# Antibody Fv designs against an inhibitor I9 domain-containing protein

The target was an inhibitor I9 domain-containing protein from Sclerotiniaceae.

Target sequence: MPQYIITVGEDSTKSKAPEKYEAAVKDIKEKGGSVADEFDWGFIVNFPDDSISVSSIMENKTYETIEDGNGKVTTQNK

Starting Fv, with heavy (HC) and light (LC) chains each numbered sequentially: VH: QVQLVQSGAEVKKPGASVKVSCKASGYTFTEYGMNWVRQAPRQGLEWMGMILLRSGVTRYAQKFKDRVTMTRDTSTSTVYMELSSLRSEDTAVYYCARSDSYDTELAPDYWGQGTLVTVSS VL: DIVMTQTPLSLSVTPGQPASISCRSSESLVDSRGNNKLYWYLHKPGQPPQLLIYLASNRYSGVPDRFSGSGSGTDFTLKISRVEAEDVGVYYCMQSDSLPYTFGGGTKVEIK

Modelled complex:
């Protein structure tokens, strides 16, 4: 089961902003994650362990919400 | 057994709103998404939008964006779709359909029985 | 929106004979991992739609092995190796590569 569900903002979806979306996929890989599932408005990712912090991921303002492996949902600051 | 049980048929006048419910059972409600898809008479299937059930994040087809609201109540494992400013063209069978993130990558897998909404003067 | 075009619009098939349904998308459905975001559904009269094939070629749980999916990019095919009476209904392809999700116009399969 993937560890994290990440959504991107409505202006950063694959259909509306493919370059931003692709940059987001690259960002996850650079942080040590792997993409388990892609959808237009987000992706599901695995990290090798639970050491990555949601706050470090959310530094990227492309992301709207993150649901972690315990079901905790974090929403991007405005 | 995965089950999606929808509320009963509705008859509405133009300009009114309708709220269709979809109660889920037989799986962990919050780990999935829910789509709404409709079929007008003699037409194909039309996706309206979806909601991720743990976060509450919604995405709507642009055609419906100003008129549709999808919500969920995790305590009752129920999803709602409300469509406002109804027109005769909104006469259709409305389906809820579960999304599975692992096998089908959030595509609809199990569907409810459908709810007929009739909009007539 | 991605347009999904199905052919034929209808099929009348002798029981036990094969059937083939084509679906073409206006844009490639391949994601960055190489998966084709294409799905096949069967809508039988009086029942909700049921998922048959996910990610172009994978049979969903409980679907008989006479159903198979193939194709990539913009061209996809659903095959039924031997059509049975229970296979009657309208078949739809669907893409989930971009929002809104869109369906093909449907292919009605009948037994003659």
């Amino acid at each position: 089961m993937p560890q994290y569900i990440i959504t991107v903002g409505e202006d950063s979806t694959k259909s509306k902003a493919p370059e931003k979306y692709e940059a987001a996929v690259k960002d996850i890989k650079e942080k040590g994650g792997s993409v388990a599932d892609e959808f237009d408005w987000g992706f599901i990712v695995n990290f090798p362990d639970d050491s990555i912090s949601v706050s470090s991921i959310m530094e990227n303002k492309t992301y709207e919400t993150i649901e972690d492996g315990n079901g905790k949902v974090t929403t991007q600051n405005k | 057994q995965v089950q999606l049980v929808q509320s009963g048929a509705e008859v509405k006048k133009p300009g009114a709103s309708v709220k269709v419910s979809c109660k889920a059972s037989g799986y962990t409600f919050t780990e999935y998404g829910m789509n709404w898809v409709r079929q007008a008479p003699r037409q194909g299937l039309e996706w309206m939008g979806m909601i991720l059930l743990r976060s509450g994040v919604t995405r709507y087809a642009q055609k419906f964006k100003d008129r549709v609201t999808m919500t969920r109540d995790t305590s009752t494992s129920t999803v709602y779709m409300e469509l406002s400013s109804l027109r005769s063209e909104d006469t259709a069978v409305y389906y809820c359909a579960r999304s599975d993130s692992y096998d089908t990558e959030l595509a609809p897998d199990y569907w409810g029985q459908g709810t007929l909404v009739t909009v007539s003067s | 929106d991605i347009v999904m075009t199905q052919t034929p619009l209808s099929l009348s098939v002798t029981p036990g004979q094969p059937a083939s349904i084509s679906c073409r998308s206006s844009e490639s459905l391949v994601d960055s991992r190489g998966n084709n975001k294409l799905y096949w559904y069967l809508h039988k009269p009086g029942q909700p739609p049921q998922l048959l094939i996910y990610l172009a070629s994978n049979r969903y749980s409980g679907v008989p092995d006479r159903f198979s999916g193939s194709g990539s990019g913009t061209d996809f095919t659903l095959k039924i190796s031997r059509v049975e009476a229970e296979d009657v209904g309208v078949y739809y392809c669907m893409q989930s590569d971009s929002l809104p999700y869109t369906f093909g116009g449907g292919t009605k399969v009948e037994i003659k």

All structures, and every mutation's effect on binding, were computed rather than measured.

## CDR-H2 and CDR-H3 along the target's strands

The first design, HC Ser55Thr/Arg59Tyr, came out far behind the starting Fv in the prediction, so the start remained the reference. There, in CDR-H2, HC Ser55 lay against target Val73, while HC Arg59 hydrogen-bonded to the target's Val8 backbone, touched its Glu10 and Trp41, and formed a salt bridge with its Glu64. The variant could not be placed reliably on the target. Tyrosine cannot supply that salt bridge, but either mutation could have been responsible.

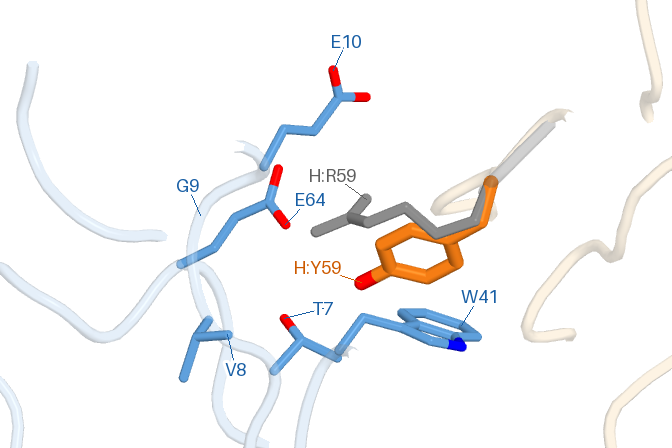
HC Arg59Tyr is overlaid on the reference pose near target Thr7, Val8, Gly9, Glu10, Trp41 and Glu64, with the old side chain gray, the new one orange and the target's residues blue. The close-ups each come from a single predicted structure, whose polar contacts are dashed; the text follows the consensus of the predictions, so the two can differ.

With HC Glu105Lys in CDR-H3, predicted affinity increased, and this design became the reference. The glutamate had pressed a negative charge against target Asp37. Lysine kept the contact with the opposite charge, which probably relieved the repulsion.

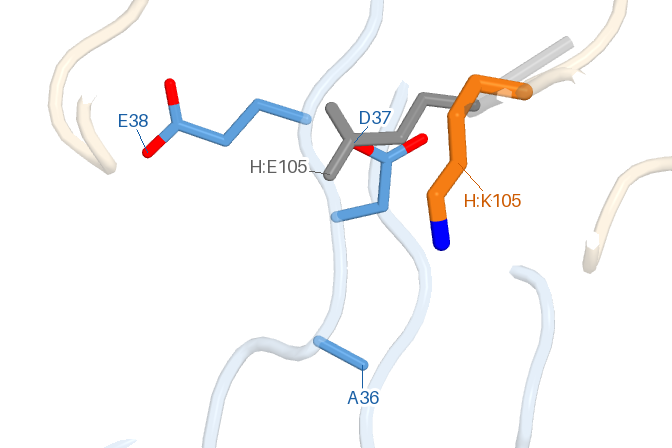
HC Glu105Lys is shown beside target Ala36, Asp37 and Glu38.

HC Ser55Ile was expected to hurt binding badly and was dropped. The small serine had rested on target Val73, whereas the isoleucine variant gave no trustworthy model of the complex. The position may lack room for a β-branched side chain, which would also fit the earlier design containing threonine.

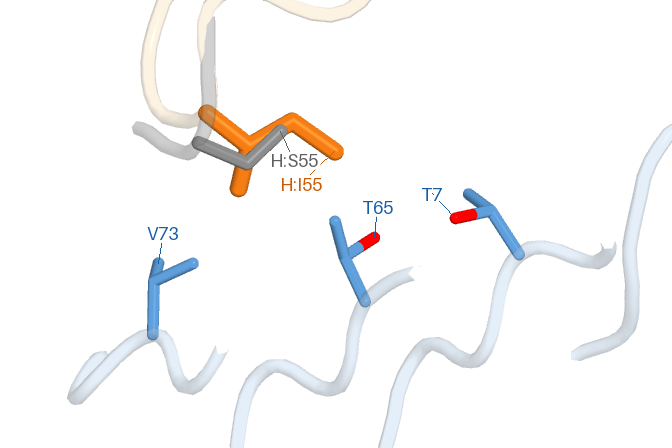
HC Ser55Ile is shown with target Thr7, Thr65 and Val73.

## The hydrophobic surface at target Ile5, Trp41 and Ile44

HC Ser101Leu came out ahead in the prediction and was carried forward. This CDR-H3 serine had only grazed target Ile5 and Ile44, while leucine packed against Ile5. A larger nonpolar side chain plausibly covered these strand residues better.

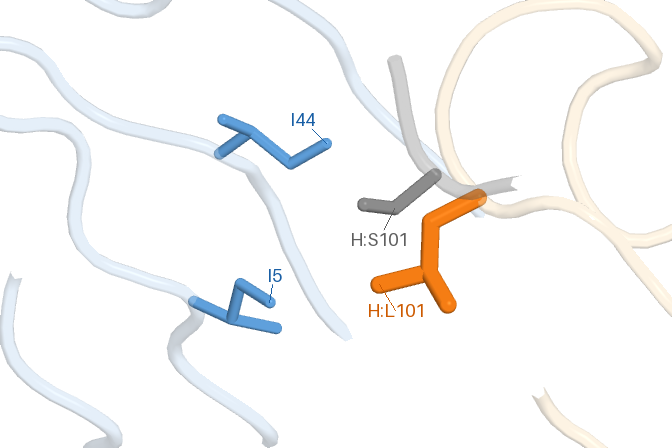
HC Ser101Leu appears next to target Ile5 and Ile44.

At the same position, HC Leu101Asn decreased predicted affinity, so leucine stayed. Asparagine met target Ile44 instead of Ile5, and neighboring HC Tyr102 lost its own contact with that Ile44. Because asparagine is close to leucine in size, its polarity was the likelier problem.

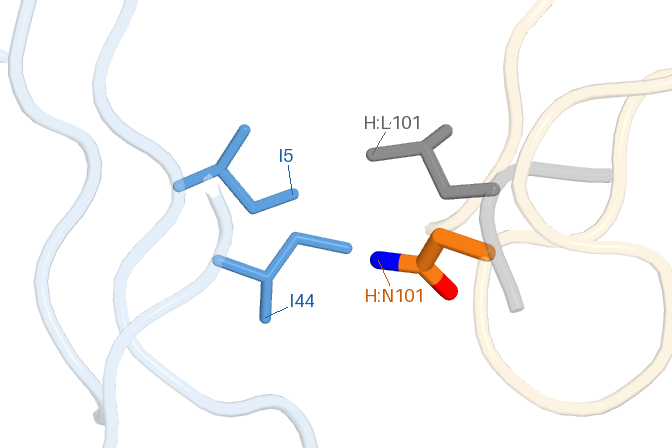
HC Leu101Asn appears next to target Ile5 and Ile44.

The design with HC Leu52Thr in CDR-H2 fell far behind the reference in the prediction. Leucine had leaned on Trp41, in a target loop, but threonine made no lasting contact, and HC Val57 also lost touch with that tryptophan. The shorter, more polar side chain apparently could not cover the indole ring.

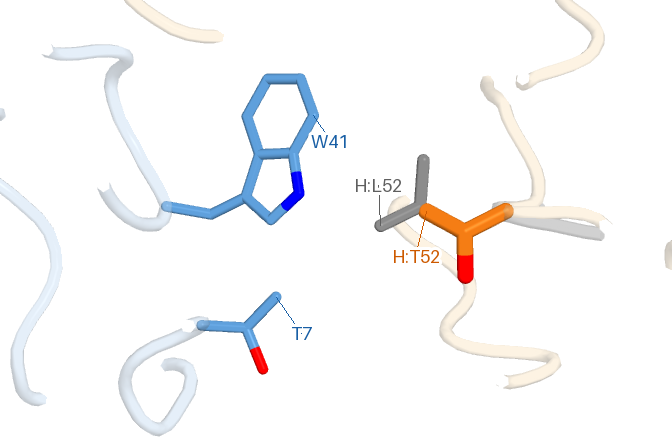
HC Leu52Thr is drawn with target Thr7 and Trp41.

## Charges around target Asp37, Glu64 and Lys14

HC Lys105Arg left predicted affinity essentially unchanged, and lysine was retained. In the current reference, lysine both touched target Asp37 and formed a salt bridge with it, and arginine did the same. Positive charge seemed to matter more than the shape of the group carrying it.

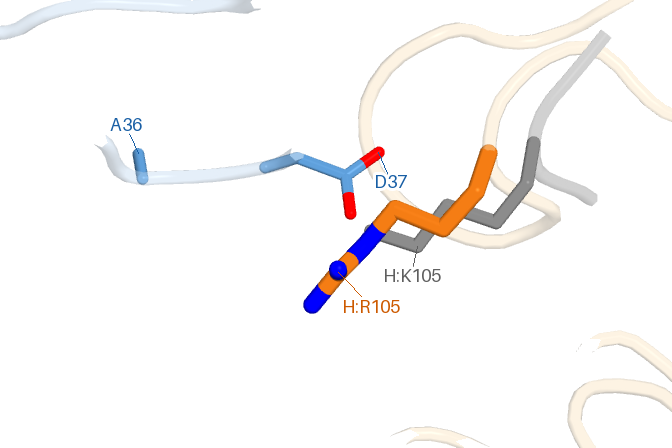
HC Lys105Arg is shown beside target Ala36 and Asp37.

Predicted affinity decreased sharply with HC Arg59Ser/Leu106Arg, which was set aside. HC Ser59 still touched target Trp41, but lacked arginine's hydrogen bond to the target's Val8 backbone and its salt bridges with target Glu10 and Glu64. In CDR-H3, HC Arg106 kept leucine's contact with target Phe39, reached target Ile44 and paired with target Asp37. Meanwhile, HC Leu52 and HC Val57 came away from target Trp41. The new charge pairing evidently did not offset the losses, though neither mutation was tested alone.

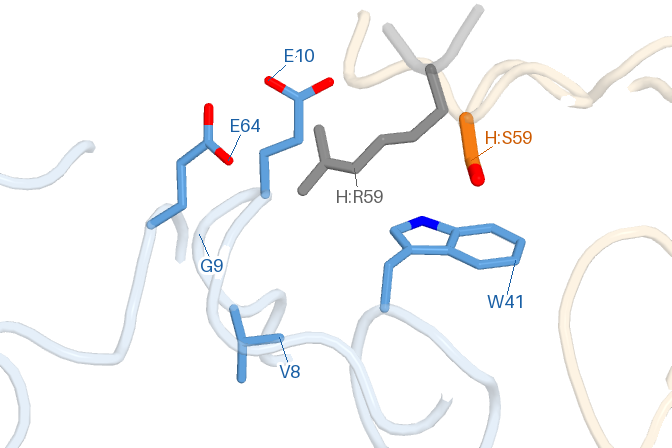
HC Arg59Ser is drawn among target Val8, Gly9, Glu10, Trp41 and Glu64.

LC Asp97Arg, in CDR-L3, was expected to hurt and was not kept. The aspartate only brushed target Asp40 in the reference, although it had formed a salt bridge with target Lys14 in the starting Fv. Arginine put a positive charge near that lysine, making repulsion a likely cause.

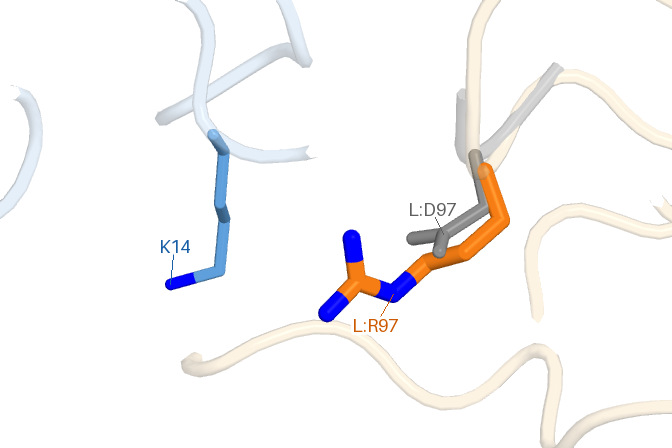
LC Asp97Arg is shown near target Lys14.

## The target segment from Asp37 to Trp41

The prediction put HC Leu52Gly/LC Leu99Ile far behind the reference. Glycine gave up the packing of HC Leu52 against target Trp41. LC Ile99 still lay against target Asp40 and Trp41, but without the backbone hydrogen bond that leucine had made to Asp40. The earlier threonine result suggested that losing HC Leu52 could be enough, leaving the effect of the LC mutation unknown.

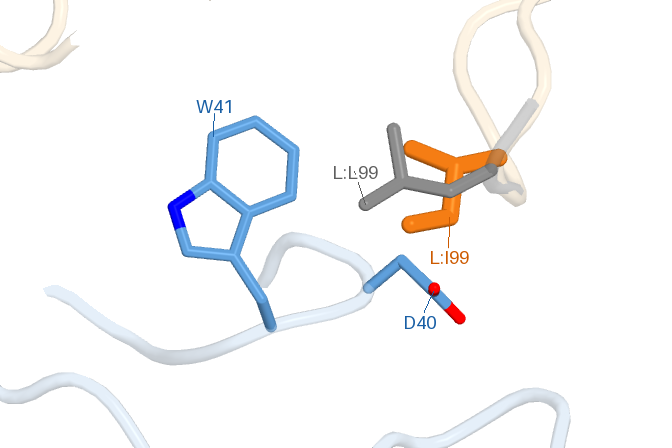
LC Leu99Ile appears with target Asp40 and Trp41.

HC Lys105Glu, a return to the starting residue, decreased predicted affinity, and the reference kept lysine. The salt bridge with target Asp37 gave way to a close approach of negative charges, supporting the electrostatic reading of this position.

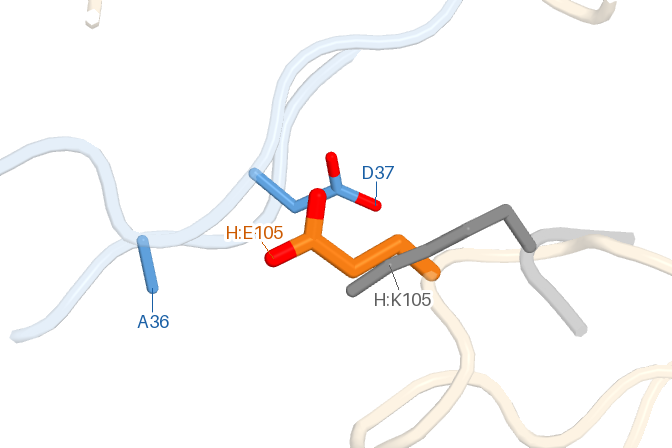
HC Lys105Glu is shown beside target Ala36 and Asp37.

HC Met50Phe/Pro108Phe was expected to help, and both mutations entered the reference. In CDR-H2, HC Phe50 packed against target Trp41 as methionine had. LC Tyr101 gained a hydrogen bond to that tryptophan, while HC Val57 and HC Arg59 stopped touching it. HC position 108, in CDR-H3, made no consistent target contact with either side chain. An aromatic neighbor may have seated the indole better, but an indirect contribution from HC Phe108 could not be excluded.

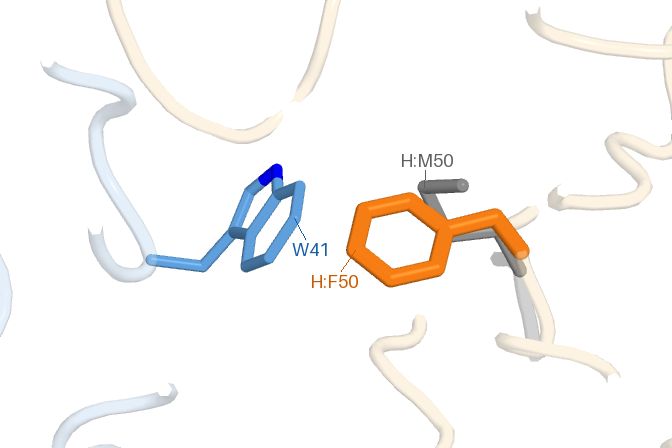
HC Met50Phe is drawn against target Trp41.

## Packing around target Ile5, Phe39 and Trp41

A large decrease in predicted affinity followed HC Tyr102Thr/Leu106Thr, leaving the reference in place. HC Tyr102 had spanned target Gln3, Ile5 and Ile44, and threonine held none of them. HC Thr106 still met target Phe39, as leucine had, but HC Lys105 lost its salt bridge with target Asp37. Removing the tyrosine ring was the most visible change, although the shares of the two mutations could not be separated.

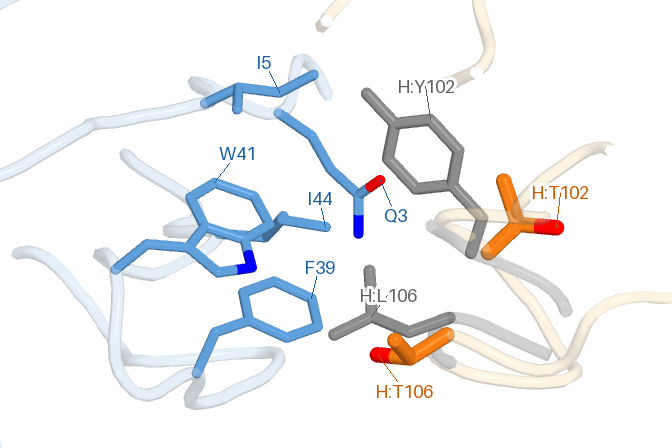
HC Tyr102Thr/Leu106Thr is shown with target Gln3, Ile5, Phe39, Trp41 and Ile44.

HC Leu101Phe/LC Ser32Thr came out about level in the prediction and was not adopted. Phenylalanine touched target Ile5 and Trp41 just as leucine did in the reference, and threonine preserved the CDR-L1 serine's hydrogen bond to target Glu38. Each mutation conserved the relevant chemistry, which may explain the tie.

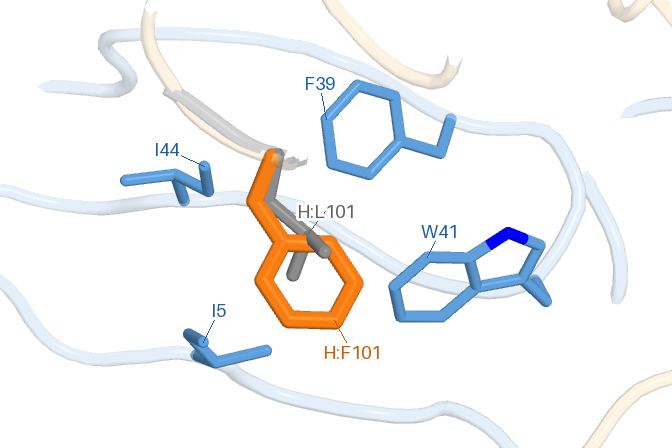
HC Leu101Phe is drawn among target Ile5, Phe39, Trp41 and Ile44.

With HC Phe50Tyr, predicted affinity decreased, so phenylalanine remained. Both rings lay against target Trp41, and the contacts did not explain the difference. One possibility is that the added hydroxyl was costly to bury.

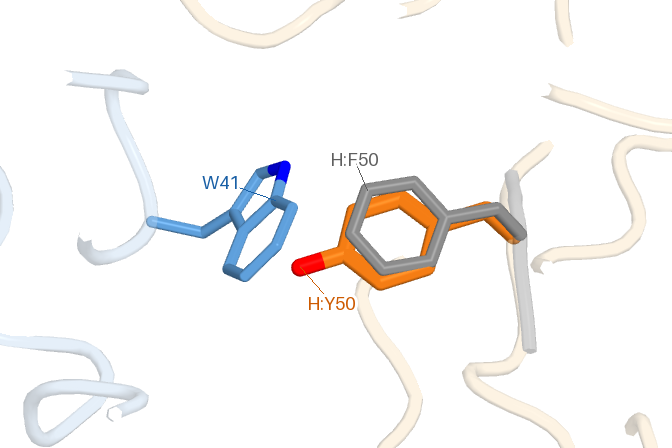
HC Phe50Tyr is drawn against target Trp41.

## The whole interface

The best design carried HC Met50Phe/Ser101Leu/Glu105Lys/Pro108Phe and an unchanged LC. It came out far ahead of the starting Fv in the prediction, with a confidently modelled interface.

Its sequence: VH: QVQLVQSGAEVKKPGASVKVSCKASGYTFTEYGMNWVRQAPRQGLEWMGFILLRSGVTRYAQKFKDRVTMTRDTSTSTVYMELSSLRSEDTAVYYCARSDLYDTKLAFDYWGQGTLVTVSS VL: DIVMTQTPLSLSVTPGQPASISCRSSESLVDSRGNNKLYWYLHKPGQPPQLLIYLASNRYSGVPDRFSGSGSGTDFTLKISRVEAEDVGVYYCMQSDSLPYTFGGGTKVEIK

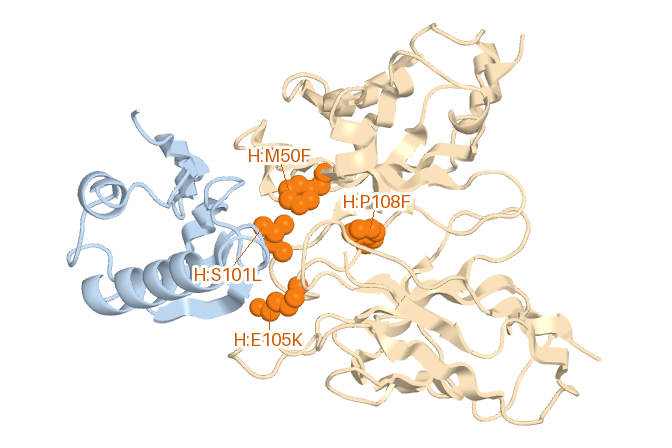
The final complex is shown with the target pale blue, the binder pale orange and the side chains that differ from the start as orange spheres.

The predictions favored a largely nonpolar enclosure for target Trp41, built from HC Phe50 (introduced together with HC Phe108), HC Leu52 and LC Leu99, with a hydrogen bond from LC Tyr101. Over the target's Ile5, Phe39 and Ile44, they favored leucine or phenylalanine at HC 101, alongside HC Tyr102 and HC Leu106.

Around that core, the preferred designs met the target's acids with positive side chains: lysine or arginine at HC 105 for Asp37, HC Arg59 for Glu64, and the unvaried HC Arg54 for Glu67. A small hydroxyl side chain at LC 32 served target Glu38. The predictions argued against an acid at HC 105, arginine at LC 97, a shorter residue at HC 52, isoleucine at HC 55, small polar residues at HC 101 and tyrosine at HC 50. Replacing HC Arg59, Tyr102 or Leu106 was also disfavored, though that evidence came only from paired mutations.